A phenylalanine on a β-strand marks this site on a thioesterase superfamily protein from Leptospiraceae. Next to the strand lies a helix bearing a proline and further aromatic rings. All structures and outcomes described here are model predictions, not experimental results.

Target: MAHKTFEIEKKVRMQHCDPGGVVFTPQYFNLFVEVLEDWFADALRHPFSQLISQDSSGTPAMHIEARFHAPSKLGDTLAFRLHLERLRSSTALIHISARCASERRCSMKFLYGFSRLGSFGLTPWPDELRERMAEFLKE

Starting minibinder, 68 residues: GPYLIVIASLDEDGELDIKFKAPNGIDGVSKEETDEFVRKLKPPVFSDEEDRERAPVSLSFEKLSEDD

Modelled complex:
Amino acid sequence: MAHKTFEIEKKVRMQHCDPGGVVFTPQYFNLFVEVLEDWFADALRHPFSQLISQDSSGTPAMHIEARFHAPSKLGDTLAFRLHLERLRSSTALIHISARCASERRCSMKFLYGFSRLGSFGLTPWPDELRERMAEFLKE
Amino acid sequence: GPYLIVIASLDEDGELDIKFKAPNGIDGVSKEETDEFVRKLKPPVFSDEEDRERAPVSLSFEKLSEDD
């Protein structure tokens, strides 16, 4: 019934901005991918270094939809919230939103799959990983 | 509503397809921005083994299957 939401803050830095101190829109992807990595490491206890280097696994994207609502500026602190909208045997639909002082700035939906090197197509999420992911599944 | 929507997936031929929509009719994306979106979402192409080993991990795309 109640589901977890992963929350983390990230500061907008010079590397994200144009010369006028406004976030260059494609740079939001860098921030959102960091949130995905943080979620895997901190909440799922399965950092990308373990997935890629030790387990020879990956999470290919099947579909990404990004929505941009308002500009962000150098020095803004963006509050990110992540939950799952769908979890299947080999895929997950992940929703991440970014707000600053309660104002919606950007949101993204990532349809991620799970794969292993040397296999064709997607493979099921490992059981422990799937169980932890399910805690974030919104009804 | 959003001033820009970006949608990315693989097409039937396995090529990356990126769509840009400006729902408010405002020119919400420049050529510089679209070029950078394409660069960020395309996987890198490596010319030799040494370059591949040194390249940062990037997003990869796969076709949507019946299981999803």

The binder's first strand pairs with the target through backbone hydrogen bonds to Ile64, Ala66 and that phenylalanine, Phe68. Its first helix rests against the target's Phe24, Pro26 and Phe29. Each mutant is made from the reference, the best design so far, and compared with it. Substituted positions always belong to the binder.

## Mutant 1

Our model estimates that asparagine in place of Val6, tryptophan in place of Ile7, tyrosine in place of Glu33 and methionine in place of Glu36 together greatly diminish binding. No reliable complex emerges. Val6 pairs with the target's Ala66 and packs on Phe68, a setting that may suit polar asparagine poorly, though the other substitutions could be responsible.

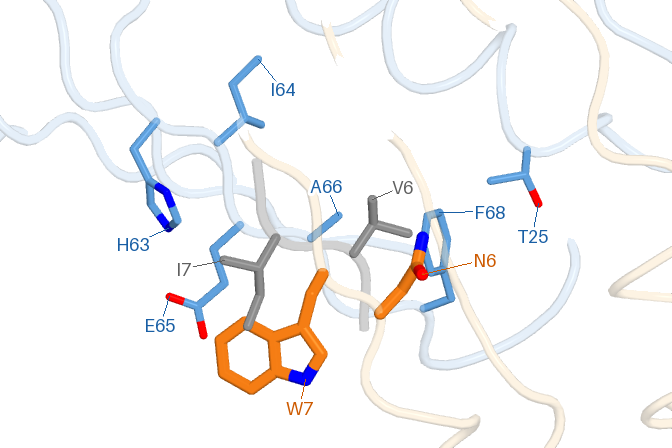
Asn6 and Trp7 near the target's Ala66 and Phe68, with old side chains gray, new ones orange and target residues blue. The close-ups each come from a single predicted structure, whose polar contacts are dashed; the text counts only contacts that most of the models share.

## Mutant 2

With methionine in place of Leu10, asparagine in place of Lys40 and Asp68, and glutamine in place of Leu59, we would expect far weaker binding. The binder's placement becomes uncertain. In the reference, Lys40 hydrogen-bonds to the target's Asn30 and Asp68 to its Thr91, but the loss cannot be traced to either.

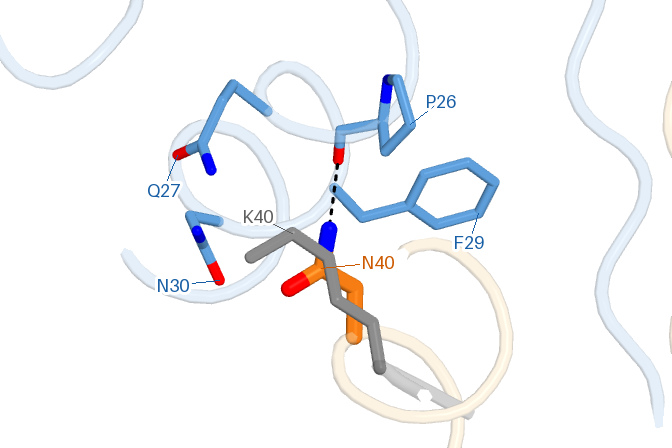
Asn40 in place of lysine, near the target's Pro26 and Asn30.

## Mutant 3

According to the prediction, leucine in place of Lys40 leaves binding about the same. Leucine keeps the packing on the target's Pro26 while giving up Gln27 and the hydrogen bond to Asn30. That bond therefore seems dispensable.

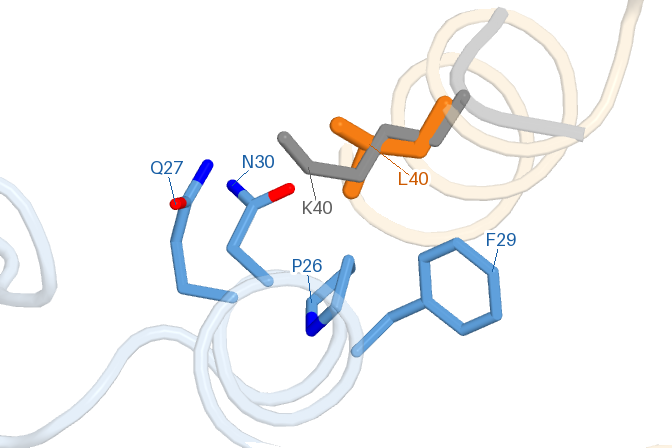
Leu40 in place of lysine, near the target's Pro26, Gln27 and Asn30.

## Mutant 4

Valine in place of Ile5, leucine in place of Val57, arginine in place of Leu59 and glutamine in place of Phe61 are estimated to diminish binding sharply. The model settles on no bound arrangement. Phe61 packs on the target's Ala61 and Ile64, and Leu59 grazes Val33, Ile64 and Tyr112. Polar replacements may be costly on so nonpolar a surface.

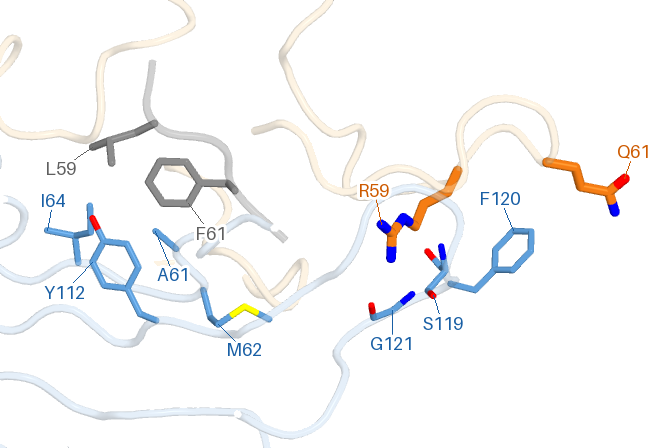
Gln61 and Arg59, overlaid on the reference complex, near the target's Ala61, Ile64 and Tyr112.

## Mutant 5

With valine in place of Thr34, we would expect stronger binding, and this mutant becomes the reference. Neither residue makes lasting contact with the target, so the effect is presumably indirect. Elsewhere, the binder's Tyr3 gains a hydrogen bond to the target's Thr25, and Leu10 extends the strand pairing to Met62. The binder's Ser60 and Phe61 release the target's Ala61.

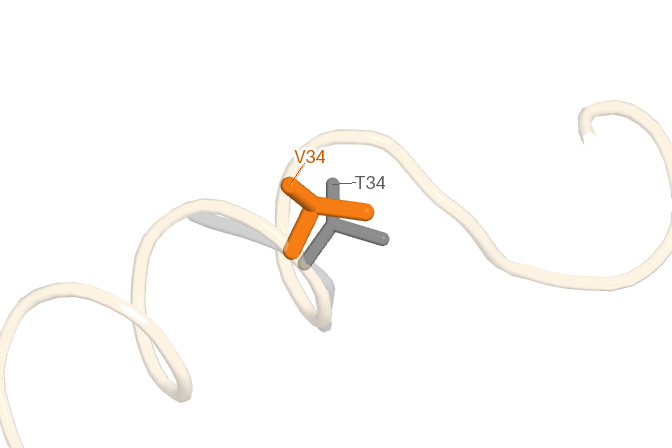
Val34 in place of threonine, with no target residue close enough to draw.

## Mutant 6

The mutant with valine in place of Leu4, histidine in place of Ile7 and Asp68, and tyrosine in place of Phe37 is predicted to bind far worse. It has no dependable docked position. Leu4 and Phe37 both pack on the target's Phe68, so shortening one and adding a hydroxyl to the other might disturb that cluster.

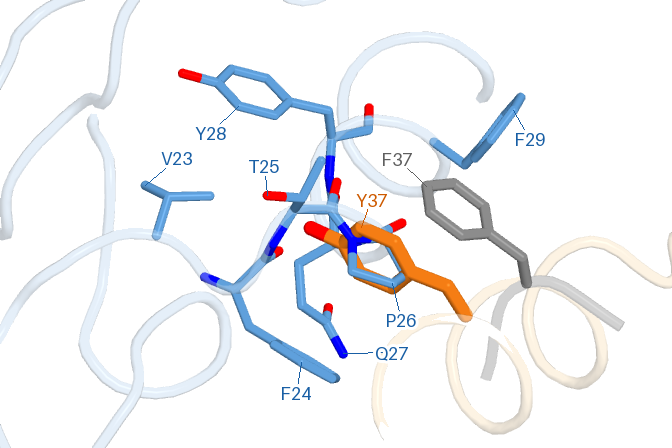
Tyr37, overlaid on the reference complex, near the target's Thr25, Pro26 and Phe29.

## Mutant 7

Our model estimates that aspartate in place of Gly28, threonine in place of Phe37 and Ser65, and lysine in place of Arg54 greatly diminish binding. The binder shifts. Thr37 keeps the target's Pro26 but no longer reaches Thr25 or Phe68, and the binder's Tyr3 and Glu33 lose their hydrogen bonds to Thr25. Lys54 only brushes the target, while positions 28 and 65 stay clear. No single cause is isolated.

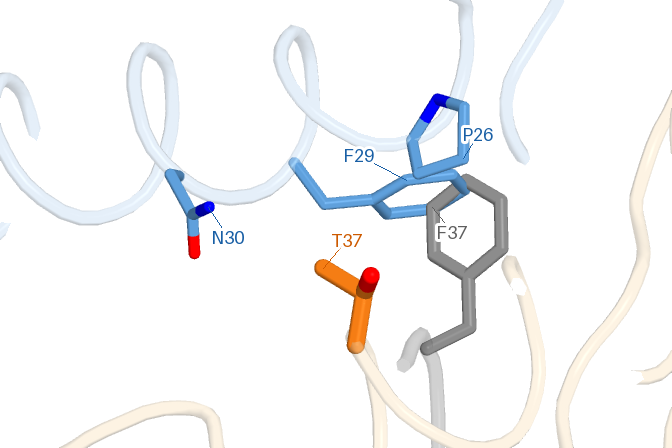
Thr37 near the target's Pro26 and Phe29, with the old binder overlaid on the new arrangement.

## Mutant 8

With alanine in place of Glu32, expected binding is on par with the reference. Glutamate packs on the target's Phe24, whereas alanine scarcely reaches it, suggesting that this contact contributes little.

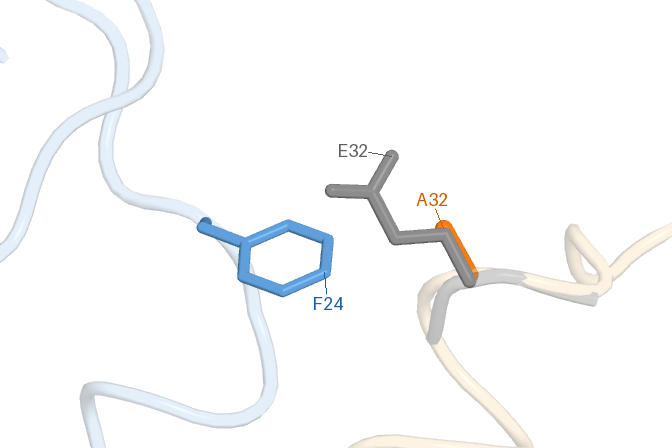
Ala32 in place of glutamate, beside the target's Phe24.

## Mutant 9

According to the prediction, leucine in place of Ser9 makes binding far worse. The model cannot place this binder with confidence. In the reference, serine hydrogen-bonds to the target's His63. Leucine lacks the hydroxyl and is much bulkier, so either lost bonding or crowding could be at work.

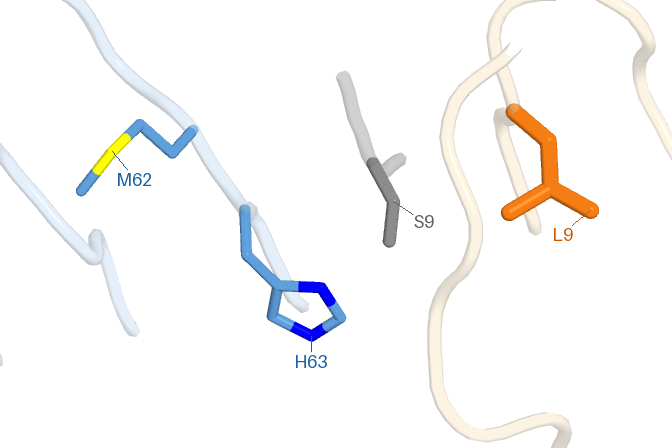
Leu9, overlaid on the reference complex, beside the target's Met62 and His63.

## Mutant 10

Histidine in place of Leu4, glutamine in place of Glu33, aspartate in place of Phe37 and methionine in place of Lys40 are estimated to weaken binding severely. No convincing complex forms. Aspartate would bring a charge to where Phe37 meets the target's Pro26 and Phe68, one plausible cause among several.

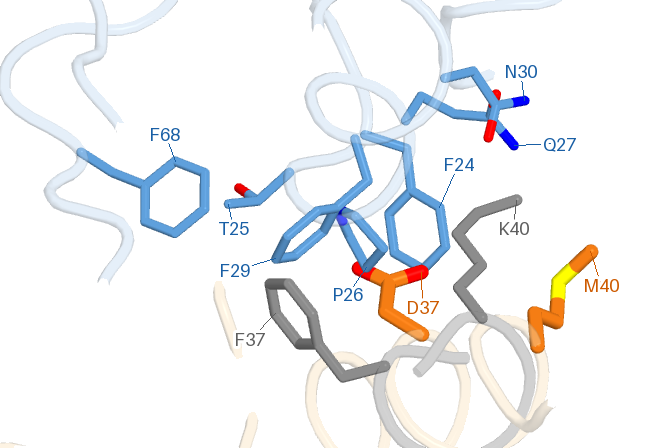
Asp37 and Met40, overlaid on the reference complex, near the target's Pro26, Phe29 and Phe68.

## Mutant 11

With glycine in place of Ser9, threonine in place of Phe37, isoleucine in place of Lys40 and phenylalanine in place of Val45, we would expect stronger binding. All four carry forward into the new reference.

Val45 makes no steady contact, but Phe45 lies along the target's strand from Ala61 to Ile64. Ile40 packs on Pro26, Phe29 and Asn30 without lysine's hydrogen bond, and Thr37 only grazes Pro26 and Phe29. The new aromatic packing may offset the ring lost at position 37, although the credit cannot be divided. Gly9 gives up the hydrogen bond to His63, which suggests that bulk is leucine's problem at that position.

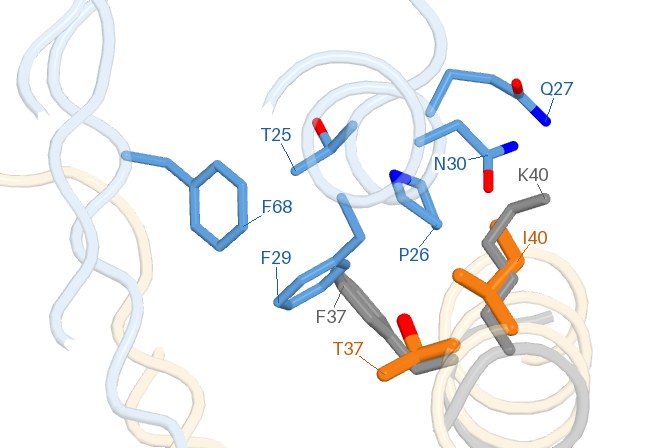
Ile40 and Thr37 near the target's Pro26, Phe29 and Asn30.

## Mutant 12

The mutant with leucine in place of Ile7 is predicted to bind much like the reference, which stays unchanged. Both isomers pack on the target's Glu65, so the position of the branch appears to matter little.

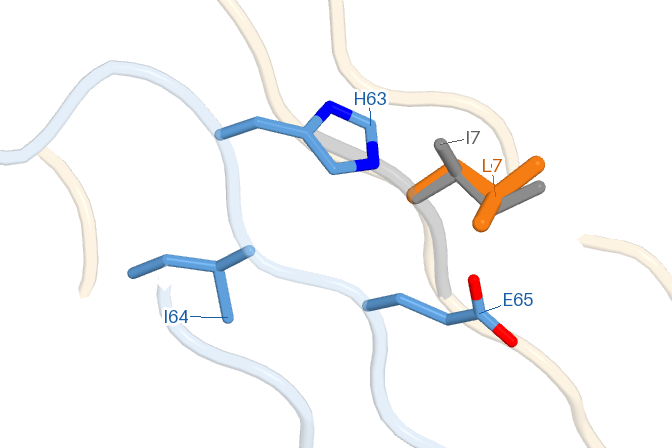
Leu7 in place of isoleucine, beside the target's His63 and Glu65.

## Mutant 13

Our model estimates that isoleucine in place of Pro2, leucine in place of Ala8, threonine in place of Glu32 and tyrosine in place of Leu41 greatly diminish binding. The bound position is left unresolved. Ala8 pairs with the target's Ile64, and Leu41 packs on Phe29. Enlarging both may overfill the interface, but neither is tested alone.

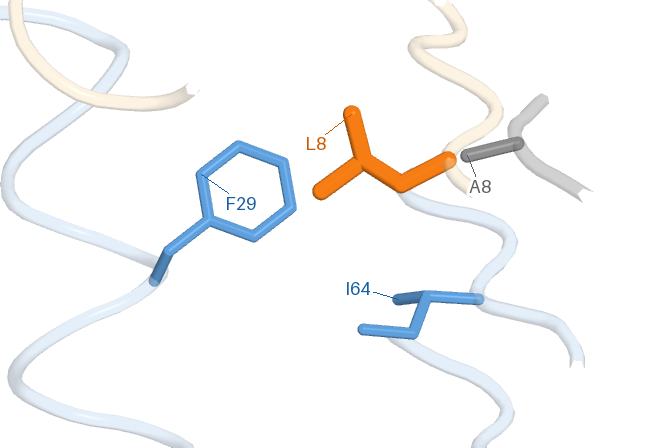
Leu8 in place of alanine, near the target's Phe29 and Ile64.

## Mutant 14

With aspartate in place of Tyr3, we would expect weaker binding. The backbone bond to the target's Phe68 survives, but the packing on Phe68, His69 and Ala70 disappears, as does this residue's hydrogen bond to Thr25. The binder's Leu10 also unpairs from Met62. Tyrosine's broad ring and distant hydroxyl seem to do work that a short carboxylate cannot.

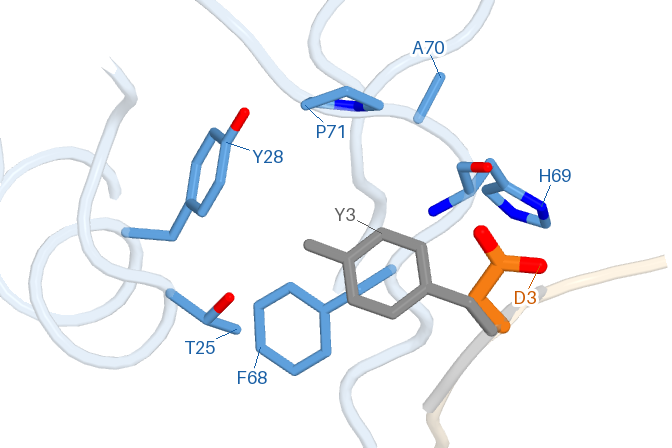
Asp3 in place of tyrosine, near the target's Thr25, Phe68, His69 and Ala70.

## Mutant 15

According to the prediction, leucine in place of Glu32 makes binding far worse. No trustworthy complex results. In this reference Glu32 hardly meets the target's Phe24, and alanine is tolerated in an earlier one, so the contacts do not explain the loss.

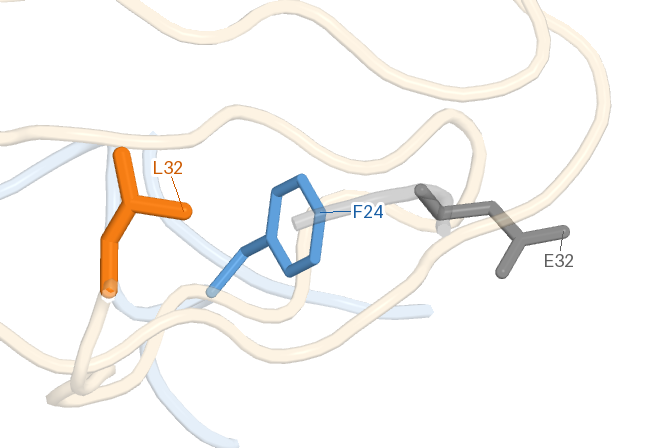
Leu32, overlaid on the reference complex, beside the target's Phe24.

## Mutant 16

Leucine in place of Glu33, lysine in place of Ile40, asparagine in place of Pro43 and isoleucine in place of Pro44 are together estimated to boost binding, and all are kept. Pro44 offers a backbone bond to the target's Ala61, whereas Ile44 packs on Phe29, Val33 and Ile64, a nonpolar patch well matched to its side chain. Leu33 retains the contacts with Phe24 and Pro26, Lys40 packs where isoleucine does, and position 43 remains off the interface. Removing the prolines may also steady the helix, but no contribution is isolated.

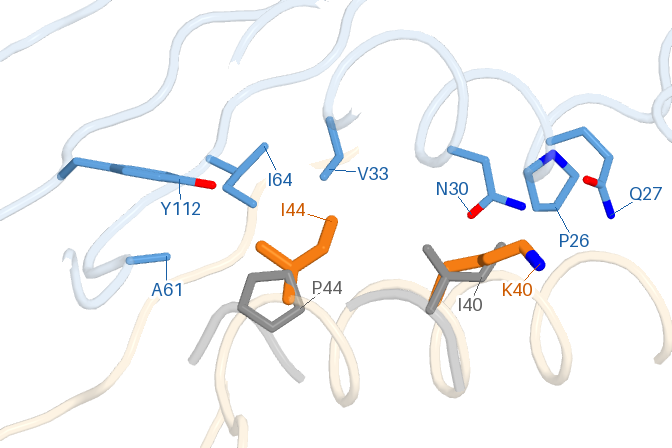
Lys40 and Ile44 near the target's Pro26, Asn30, Val33 and Ile64.

## What the target asks of a binder

Mutant 16 is the best design overall, with a confidently modelled interface and predicted binding far stronger than that of the starting design.

Final sequence: GPYLIVIAGLDEDGELDIKFKAPNGIDGVSKELVDETVRKLKNIFFSDEEDRERAPVSLSFEKLSEDD

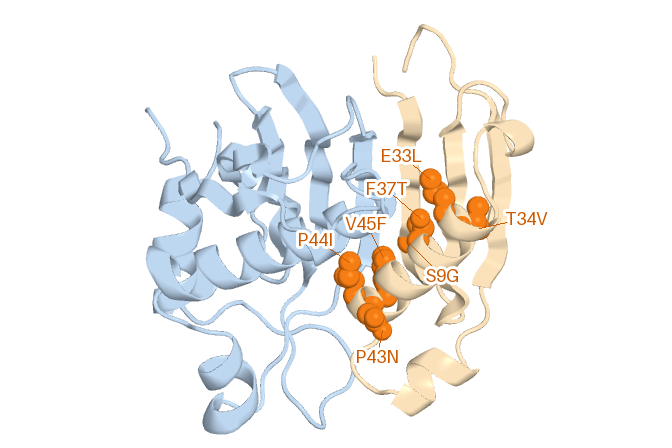
The final complex, with the target pale blue, the binder pale orange and side chains that differ from the start as orange spheres.

The predictions favor a binder strand whose residues 3, 4, 6, 8 and 10 pair with the target from Phe68 to Met62. Tyrosine suits position 3, and nonpolar Leu4 and Val6 cover the target's Phe68. Position 7 accepts isoleucine or leucine, while position 9, and possibly 8, should stay small.

On the binder's helix, the favored designs carry Val34 away from the interface and place hydrophobic residues at 41, 44 and 45 against the target's patch of Phe29, Val33 and Ile64. Leu33 and Glu36 cover Phe24 and Pro26. Position 40 accepts lysine, leucine or isoleucine, so packing there appears to matter more than hydrogen bonding.

The clearest things to avoid are aspartate at 3 and leucine at 9 or 32, each predicted to weaken binding on its own. Polar or charged replacements at 4, 6, 59 and 61 also look risky, though they appear only in combination with other substitutions.